# Side-chain changes in a minibinder against an Aspergillus AA1-like domain-containing protein

The surface covered by the binder on this Aspergillus AA1-like domain-containing protein comprised a group of strands, their adjoining loops and a helical segment. It mixed exposed hydrophobic side chains with charged groups and accessible backbone.

Target sequence: MHFTLLAIPFLALTASATSQFEREILKPRNWDLRLLTPRPSNCNPNVSNIDISVFHRSGLHGRNCSALDSSLYNTTTVGSISWKSPVTTYDLCVYEEGDCGGEPVEVVRGGWEVCYPFTGWKGWKVVVGGSEC

Starting design, 82 residues: MEELRRLIEEDPRFYRAFEEVYEEFKPFLWDDEDAEERAWLILQRRADEAKAAGDEAIYRFYRELQNLPGVELKRLMREIFQ

Predicted starting complex, target first:
């Protein structure tokens, strides 16, 4: 009895830590950003993105300034974005320049925004829903 | 997702294509947001290479992987290779 109880806590701790690590890495993300080629008038959110996806990121938490680098992504072809953060809500702050300087040119509120116009911004942040950029 | 898994498990050509991505991505697999950016760029480069080589099937396969939520891509890699 004594030795069995000691072994059980050790094995349970090891299994629990491994399972928790996998759950953290594999958790559904709280926000999802996609940049897509069709303009809003030609955008259908219910069809495959296979040939129209230019950029895709997601996350659990807020995200500091990130540049939308046109040397890495084909951003001149982007006509629309998809911003999804419907449960644990985050907002998308977008900026004219990649260093996120100055005021955001737009804030896309958390929820379910599809076929949303892309205006050519180059910097972006993710903040807790309702927070200031 | 089930269709992509079936292709990988049943067709050695798609298995190798996915394995090559996995081997290049593996150092970053369990990183947070950097992993997702790296996976996208790896898949884009390989998709472009496949298209330039005229391999439409492999091109579309890599583009389908890019359309997955990053967590689903990581889950698939774990289930196939780990």
């Amino acid at each position: 009895m004594h030795f069995t109880l000691l072994a059980i806590p050790f094995l349970a701790l090891t299994a629990s830590a491994t399972s928790q690590f996998e759950r953290e890495i594999l958790k559904p993300r709280n926000w999802d950003l996609r940049l897509l080629t069709p303009r809003p008038s030609n955008c259908n959110p219910n069809v495959s993105n296979i040939d129209i996806s230019v950029f895709h990121r997601s996350g659990l938490h807020g995200r500091n300034c990130s540049a939308l680098d046109s040397s890495l992504y084909n951003t001149t072809t982007v006509g629309s974005i998809s911003w999804k953060s419907p449960v644990t809500t985050y907002d998308l702050c977008v900026y004219e320049e990649g260093d996120c300087g100055g005021e955001p040119v737009e804030v896309v509120r958390g929820g379910w925004e599809v076929c949303y116009p892309f205006t050519g911004w180059k910097g972006w942040k993710v903040v807790v829903g309702g927070s200031e950029c | 997702m089930e269709e992509l898994r079936r292709l990988i498990e049943e067709d050695p050509r798609f298995y190798r294509a996915f394995e090559e991505v996995y081997e290049e991505f593996k150092p970053f697999l369990w990183d947070d947001e950097d992993a997702e950016e790296r996976a996208w760029l790896i898949l884009q480069r390989r998709a472009d290479e496949a298209k330039a080589a005229g391999d439409e099937a492999i091109y579309r396969f890599y583009r389908e992987l890019q359309n997955l939520p990053g967590v689903e891509l990581k889950r698939l890699m774990r289930e196939i290779f780990q």

All structures were generated by a model, and effects on binding were predicted from those structures rather than measured. Each candidate was made from, and compared with, the best design so far. Changes always refer to binder residues.

## 1. p.Leu41Phe/p.Arg63Phe

Binder Leu41, in helix 3, rested against target Tyr73. Binder Arg63, in helix 4, lay against target Ile50 and hydrogen-bonded to the backbone of Ile50 and Ser53. For p.Leu41Phe/p.Arg63Phe, the model expected binding to fall. No reliable bound arrangement emerged. Phenylalanine cannot supply arginine's hydrogen bonds, a plausible cause, although the two changes were not separated.

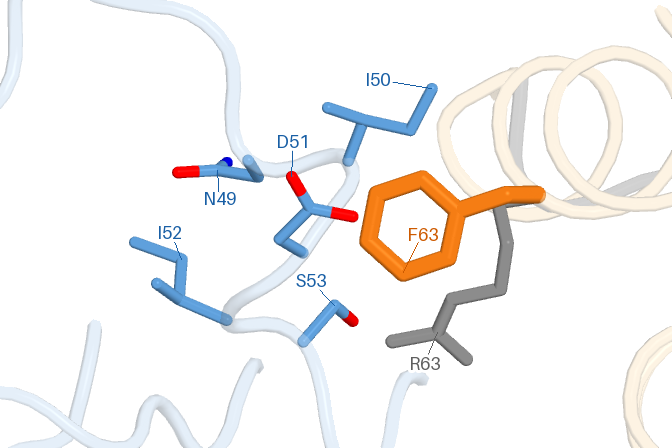
Change p.Arg63Phe overlaid on the earlier pose, with the old side chain gray, the new one orange and target residues, including Ile50 and Ser53, blue. Throughout, dashed lines are the polar contacts of just the one model drawn; the text goes by what most predictions agree on, which may be fewer bonds.

## 2. p.Glu33Asp

Binder Glu33, in helix 3, only grazed target Gly62 and Arg63. The predicted affinity conferred by p.Glu33Asp trailed that of the starting design. The binder could not be placed with confidence. Aspartate keeps the charge on a shorter side chain, so reach toward target Arg63 may have mattered.

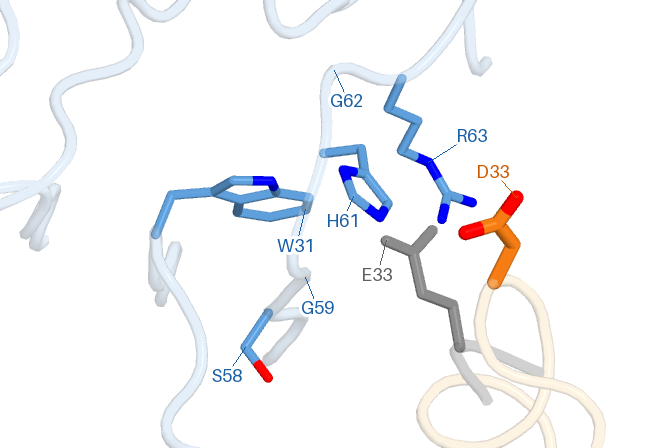
Change p.Glu33Asp near target Gly62 and Arg63.

## 3. p.Glu33Tyr

The same binder glutamate, at the edge of target Gly62 and Arg63, was replaced with tyrosine. Weaker binding to the target was computed for p.Glu33Tyr. The pose was again uncertain. Neither a shorter acid nor a neutral ring substituted for glutamate, suggesting that both length and charge counted.

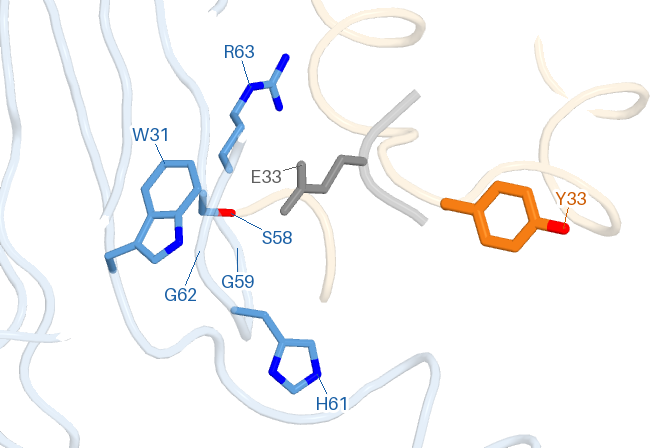
Change p.Glu33Tyr overlaid on the earlier pose, near target Gly62 and Arg63.

## 4. p.Pro69Gln

Binder Pro69, in the loop between helices 4 and 5, made only glancing contact with target Arg34 and His56. According to the prediction, p.Pro69Gln strongly favored complex formation, and it was carried forward.

Gln69 packed against target Arg29 and Ser58 and hydrogen-bonded to target Asp32. Elsewhere, binder Leu41 gained contact with target Leu72, and binder Lys74 no longer lay near the like-charged target Arg29. The longer, polar side chain probably engaged groups that proline could not, and removing the ring may also have relaxed the loop.

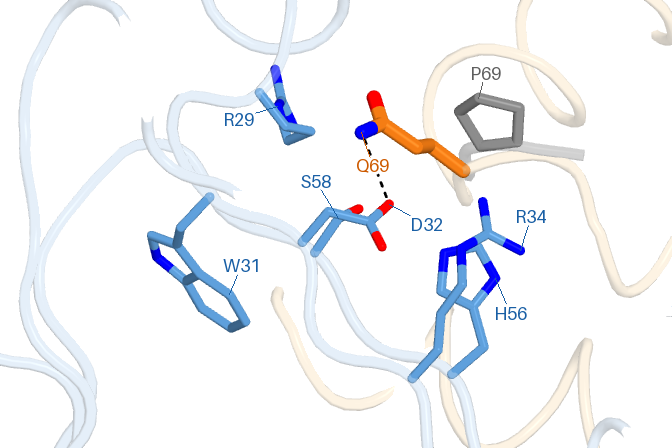
Change p.Pro69Gln among target Arg29, Asp32 and Ser58.

## 5. p.Trp30Tyr

In the best design so far, binder loop residue Trp30 leaned on target Ile25. Carrying p.Trp30Tyr, the binder was predicted to bind worse. Tyr30 contacted target Phe21, Glu22 and Ile25 and hydrogen-bonded to Glu22, while binder Gln69 lost its packing against target Ser58. The added contacts apparently did not compensate for giving up tryptophan's broader hydrophobic face.

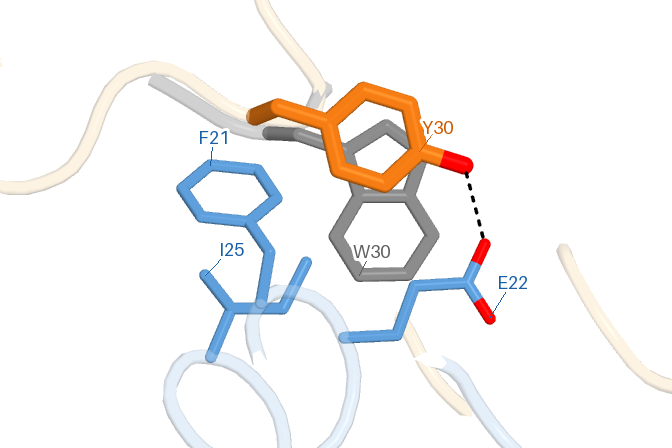
Change p.Trp30Tyr beside target Phe21, Glu22 and Ile25, with the old binder overlaid on the new pose.

## 6. p.Glu33Tyr/p.Asn67Thr

Binder Glu33 now formed a salt bridge with target Arg63, and binder Asn67, in helix 4, made a backbone hydrogen bond to target Arg34. Variant p.Glu33Tyr/p.Asn67Thr behaved in the model as a severely compromised binder. It yielded no dependable pose. Removing the acidic partner of target Arg63 may have contributed, but the threonine's share was unknown.

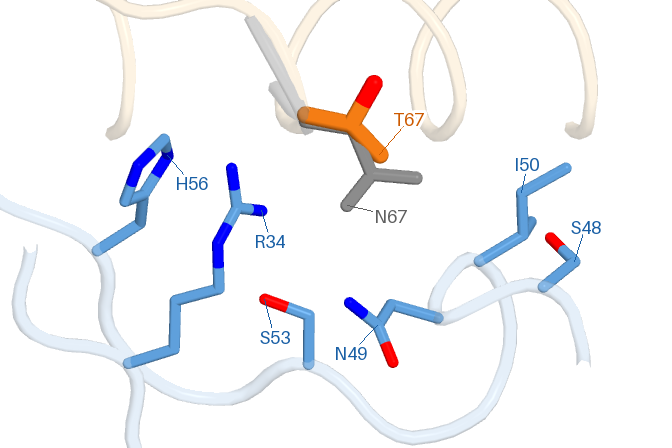
Change p.Asn67Thr overlaid on the earlier pose, near target Arg34 and Ile50.

## 7. p.Tyr59Lys

Binder Tyr59, in helix 4, lightly brushed target Ile50 and Asp51. For p.Tyr59Lys, the model expected binding to fall sharply. The complex was poorly defined, and such slight original contacts did not explain so large an effect.

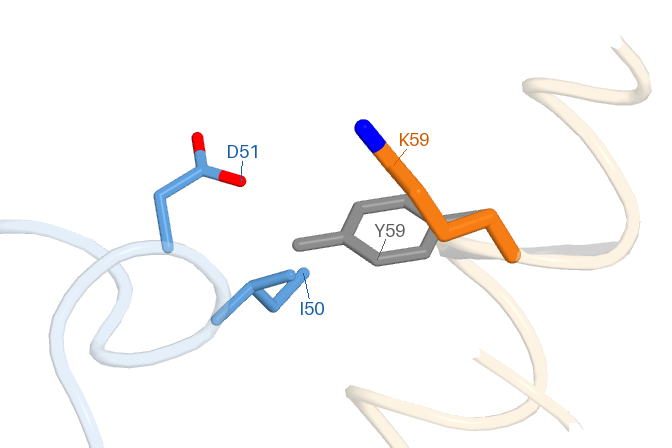
Change p.Tyr59Lys overlaid on the earlier pose, beside target Ile50 and Asp51.

## 8. p.Arg63Asn

Binder Arg63 still lay along target Ile50 and hydrogen-bonded to the backbone of Ile50 and Ser53. The computed affinity conferred by p.Arg63Asn fell far short of that of the best design so far. No trustworthy placement was obtained. Asparagine can donate hydrogen bonds, but it is uncharged and was probably too short to reach the same backbone groups.

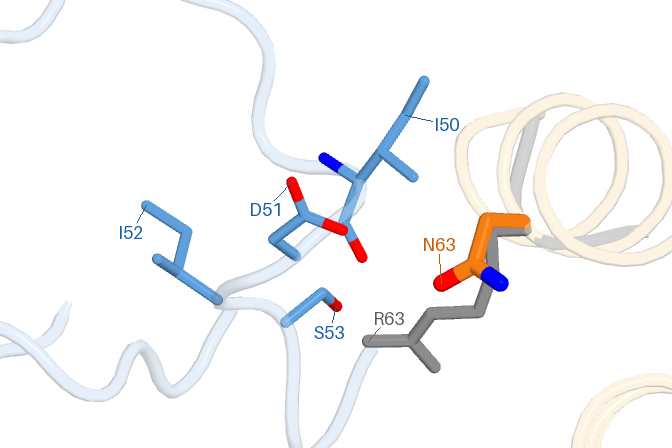
Change p.Arg63Asn overlaid on the earlier pose, facing target Ile50 through Ser53.

## 9. p.Arg63Met

Methionine was next placed at binder position 63, where arginine engaged target Ile50 and Ser53. Much weaker binding was computed for p.Arg63Met. The binding mode was unresolved. Methionine offers length and a nonpolar surface but no side-chain hydrogen-bond donor. Together with the asparagine and phenylalanine candidates, this suggested that the site needed both arginine's reach and its guanidinium group.

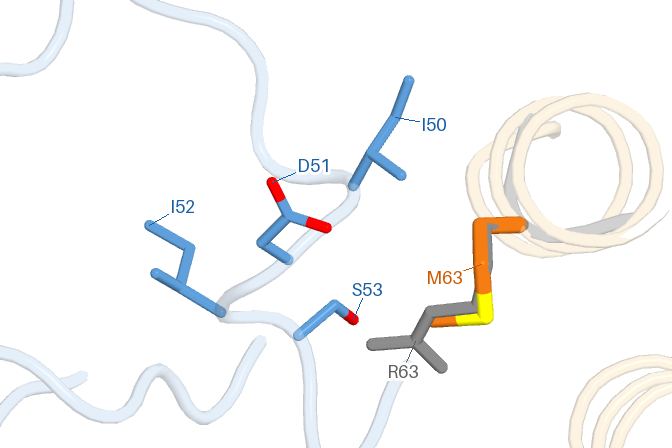
Change p.Arg63Met overlaid on the earlier pose, facing target Ile50 through Ser53.

## 10. p.Asn67Asp

Binder Asn67 met target Arg34 through a backbone hydrogen bond. In the model, p.Asn67Asp favored complex formation, and it was retained alongside p.Pro69Gln.

Asp67 kept that hydrogen bond and added a salt bridge to the same arginine. Because aspartate closely matches asparagine in shape, it probably supplied a complementary charge with little disturbance. The predicted gain came even though binder Lys74 again approached target Arg29.

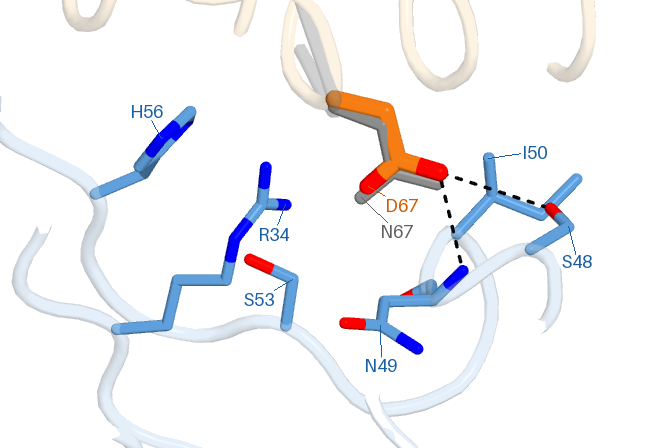
Change p.Asn67Asp near target Arg34, Ile50 and His56.

## 11. p.Trp30Tyr

In the updated design, binder Trp30 covered target Phe21, Glu22 and Ile25. Carrying p.Trp30Tyr, the binder was expected to bind worse than the best design so far. Tyr30 stayed against target Phe21 and Ile25 but lost Glu22, consistent with a smaller, more polar ring suiting this helix less well.

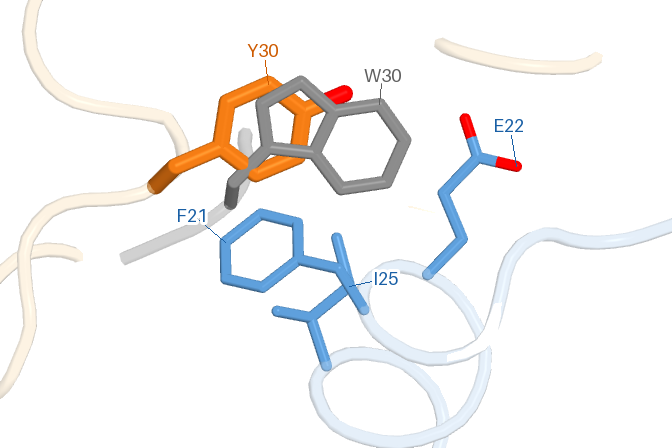
Change p.Trp30Tyr beside target Phe21, Glu22 and Ile25.

## 12. p.Arg13Glu/p.Trp30Tyr

Binder Arg13, in helix 2, had no persistent target contact, whereas Trp30 lay on target Phe21, Glu22 and Ile25. Variant p.Arg13Glu/p.Trp30Tyr behaved as a compromised binder in the prediction. Glu13 likewise found no steady partner, and Tyr30 again packed against only Phe21 and Ile25. Although binder Lys74 was no longer close to target Arg29, the charge reversal did not rescue the tyrosine variant.

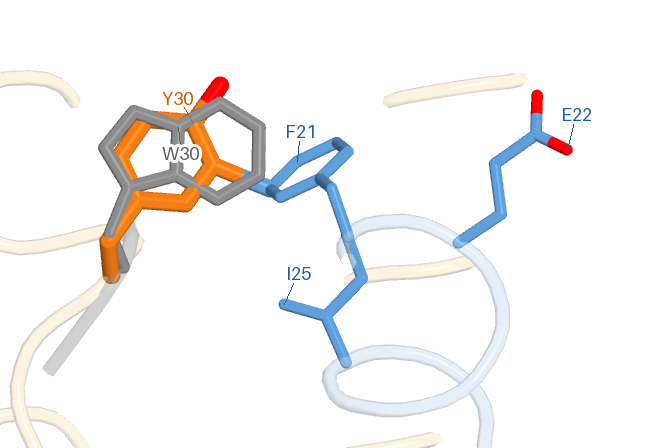
Change p.Trp30Tyr with target Phe21, Glu22 and Ile25.

## 13. p.Gly70Thr

Binder Gly70, in helix 5, scarcely reached target Ser58. For p.Gly70Thr, the model expected binding to fall steeply.

Thr70 made no lasting target contact, but other contacts shifted. Binder Trp40 gained a hydrogen bond to the backbone of target Val54, and binder Tyr59 gained one to target Asp51. Binder Glu37 lost its salt bridge with target Arg57, and binder Leu41 lost contact with target Leu72. The added bulk may have reseated the binder, though these mixed shifts did not clearly explain the result.

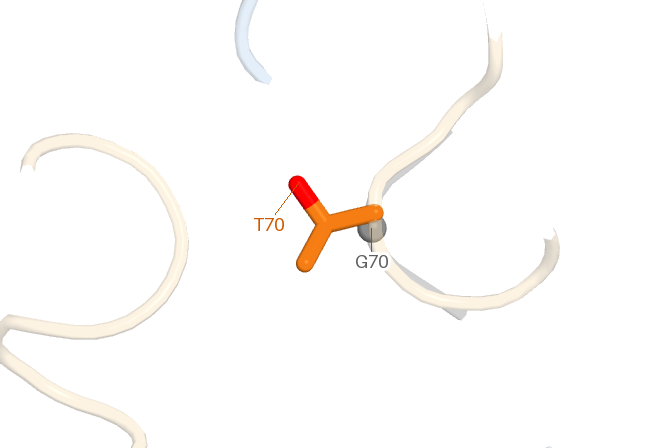
Change p.Gly70Thr, with no target residue near enough to be drawn.

## 14. p.Leu29Ala/p.Trp30Val

Binder Leu29, in helix 2, lacked a steady target contact, while its neighbor Trp30 rested on target Phe21, Glu22 and Ile25. As modelled, p.Leu29Ala/p.Trp30Val strongly disfavored complex formation. No convincing pose was found. Valine was probably too small to replace the indole ring, and alanine may have loosened the binder's own packing, but neither change was tested alone.

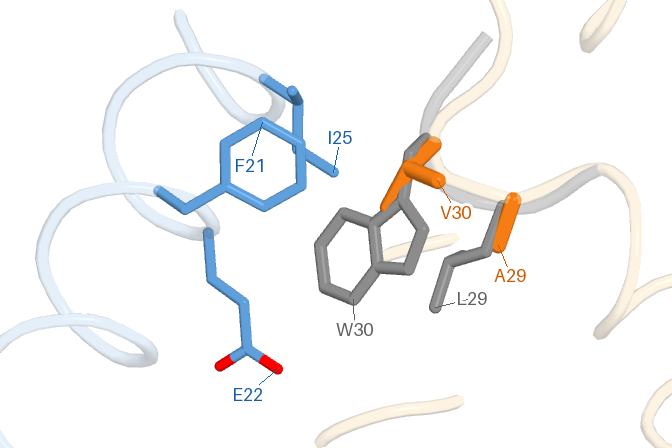
Changes p.Leu29Ala/p.Trp30Val overlaid on the earlier pose, near target Phe21, Glu22 and Ile25.

## 15. p.Gly70Thr/p.Arg78Ile

In binder helix 5, Gly70 skimmed target Ser58 and Arg78 formed a salt bridge with target Glu22. Carrying p.Gly70Thr/p.Arg78Ile, the binder was predicted to bind far better than the best design so far, and both changes were kept.

Ile78 packed against target Leu26, while Thr70 only grazed target Ser58. Binder Lys74 was no longer near target Arg29, and binder Glu37 lost its packing and salt bridge with target Arg57. Since p.Gly70Thr alone had been strongly unfavorable in the same background, the reversal was attributable to p.Arg78Ile, although isoleucine was never tested without the threonine. Hydrophobic contact with the target helix plausibly outweighed the salt bridge it replaced.

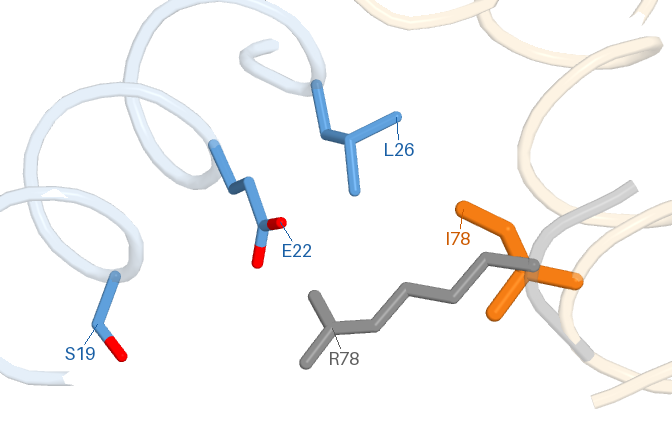
Change p.Arg78Ile near target Ser19, Glu22 and Leu26.

## 16. p.Glu37Asp/p.Val71Ala

Binder Glu37, in helix 3, now hydrogen-bonded to target Tyr73, and binder Val71, in helix 5, sat against target Leu26 and Arg29. Variant p.Glu37Asp/p.Val71Ala behaved in the model as a much poorer binder. Its position on the target was uncertain. Shortening these side chains could have cost the hydrogen bond, the packing or both.

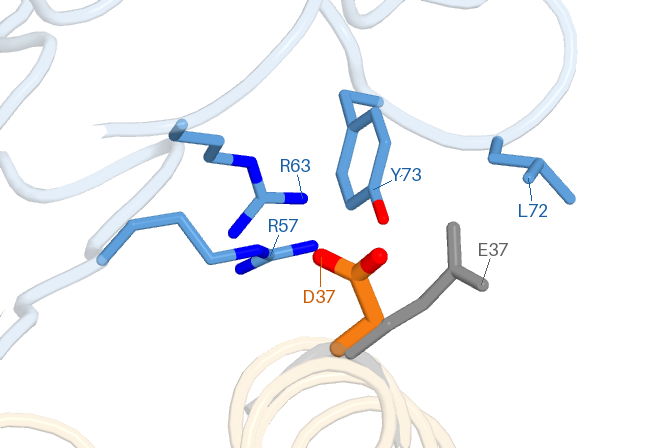
Change p.Glu37Asp overlaid on the earlier pose, near target Arg57 and Tyr73.

## The resulting design and the target's preferences

The best design overall was candidate 15, p.Asn67Asp/p.Pro69Gln/p.Gly70Thr/p.Arg78Ile relative to the start. It was predicted to bind far better than the starting design, with a confidently modelled interface.

Final sequence: MEELRRLIEEDPRFYRAFEEVYEEFKPFLWDDEDAEERAWLILQRRADEAKAAGDEAIYRFYRELQDLQTVELKRLMIEIFQ

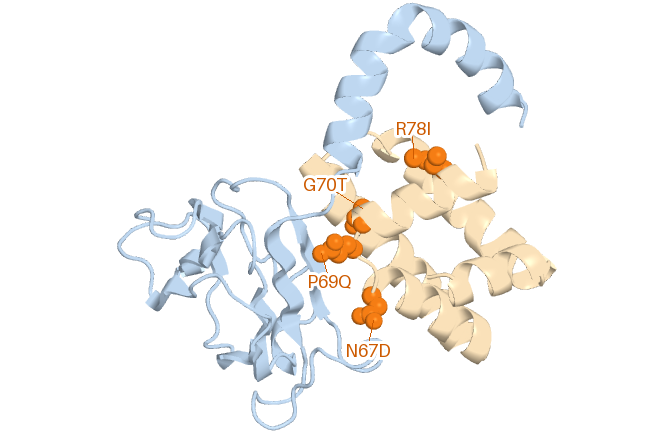
The final complex, with the target pale blue, the binder pale orange and side chains that differ from the start as orange spheres.

Along the target helix, the predictions favored hydrophobic cover: tryptophan at binder position 30 over target Glu22, Ile25 and Leu26, with aliphatic Val71 and Ile78 also meeting Leu26. Binder Trp40 spanned target Ser53 through His56 and Tyr73, and binder Leu41 covered target Leu72 and Tyr73, although Trp40 was never varied and Leu41 never alone.

Elsewhere, the predictions favored polar side chains of suitable reach and charge: binder Arg63 for the backbone of target Ile50 and Ser53, Asp67 for target Arg34, Gln69 for target Asp32, and Glu33 near target Arg63. Binder Asp32, Glu36 and Arg60, all unvaried, paired with target Arg29, Ser58 and Asp51, respectively.

The predictions argued against shrinking binder Trp30, replacing binder Arg63 or Glu33, placing lysine at position 59, shortening Glu37 and Val71 together, or introducing Thr70 without Ile78. Overall, they favored a binder that covered the target helix with nonpolar side chains while matching the charges and backbone groups of the neighboring strands and loops.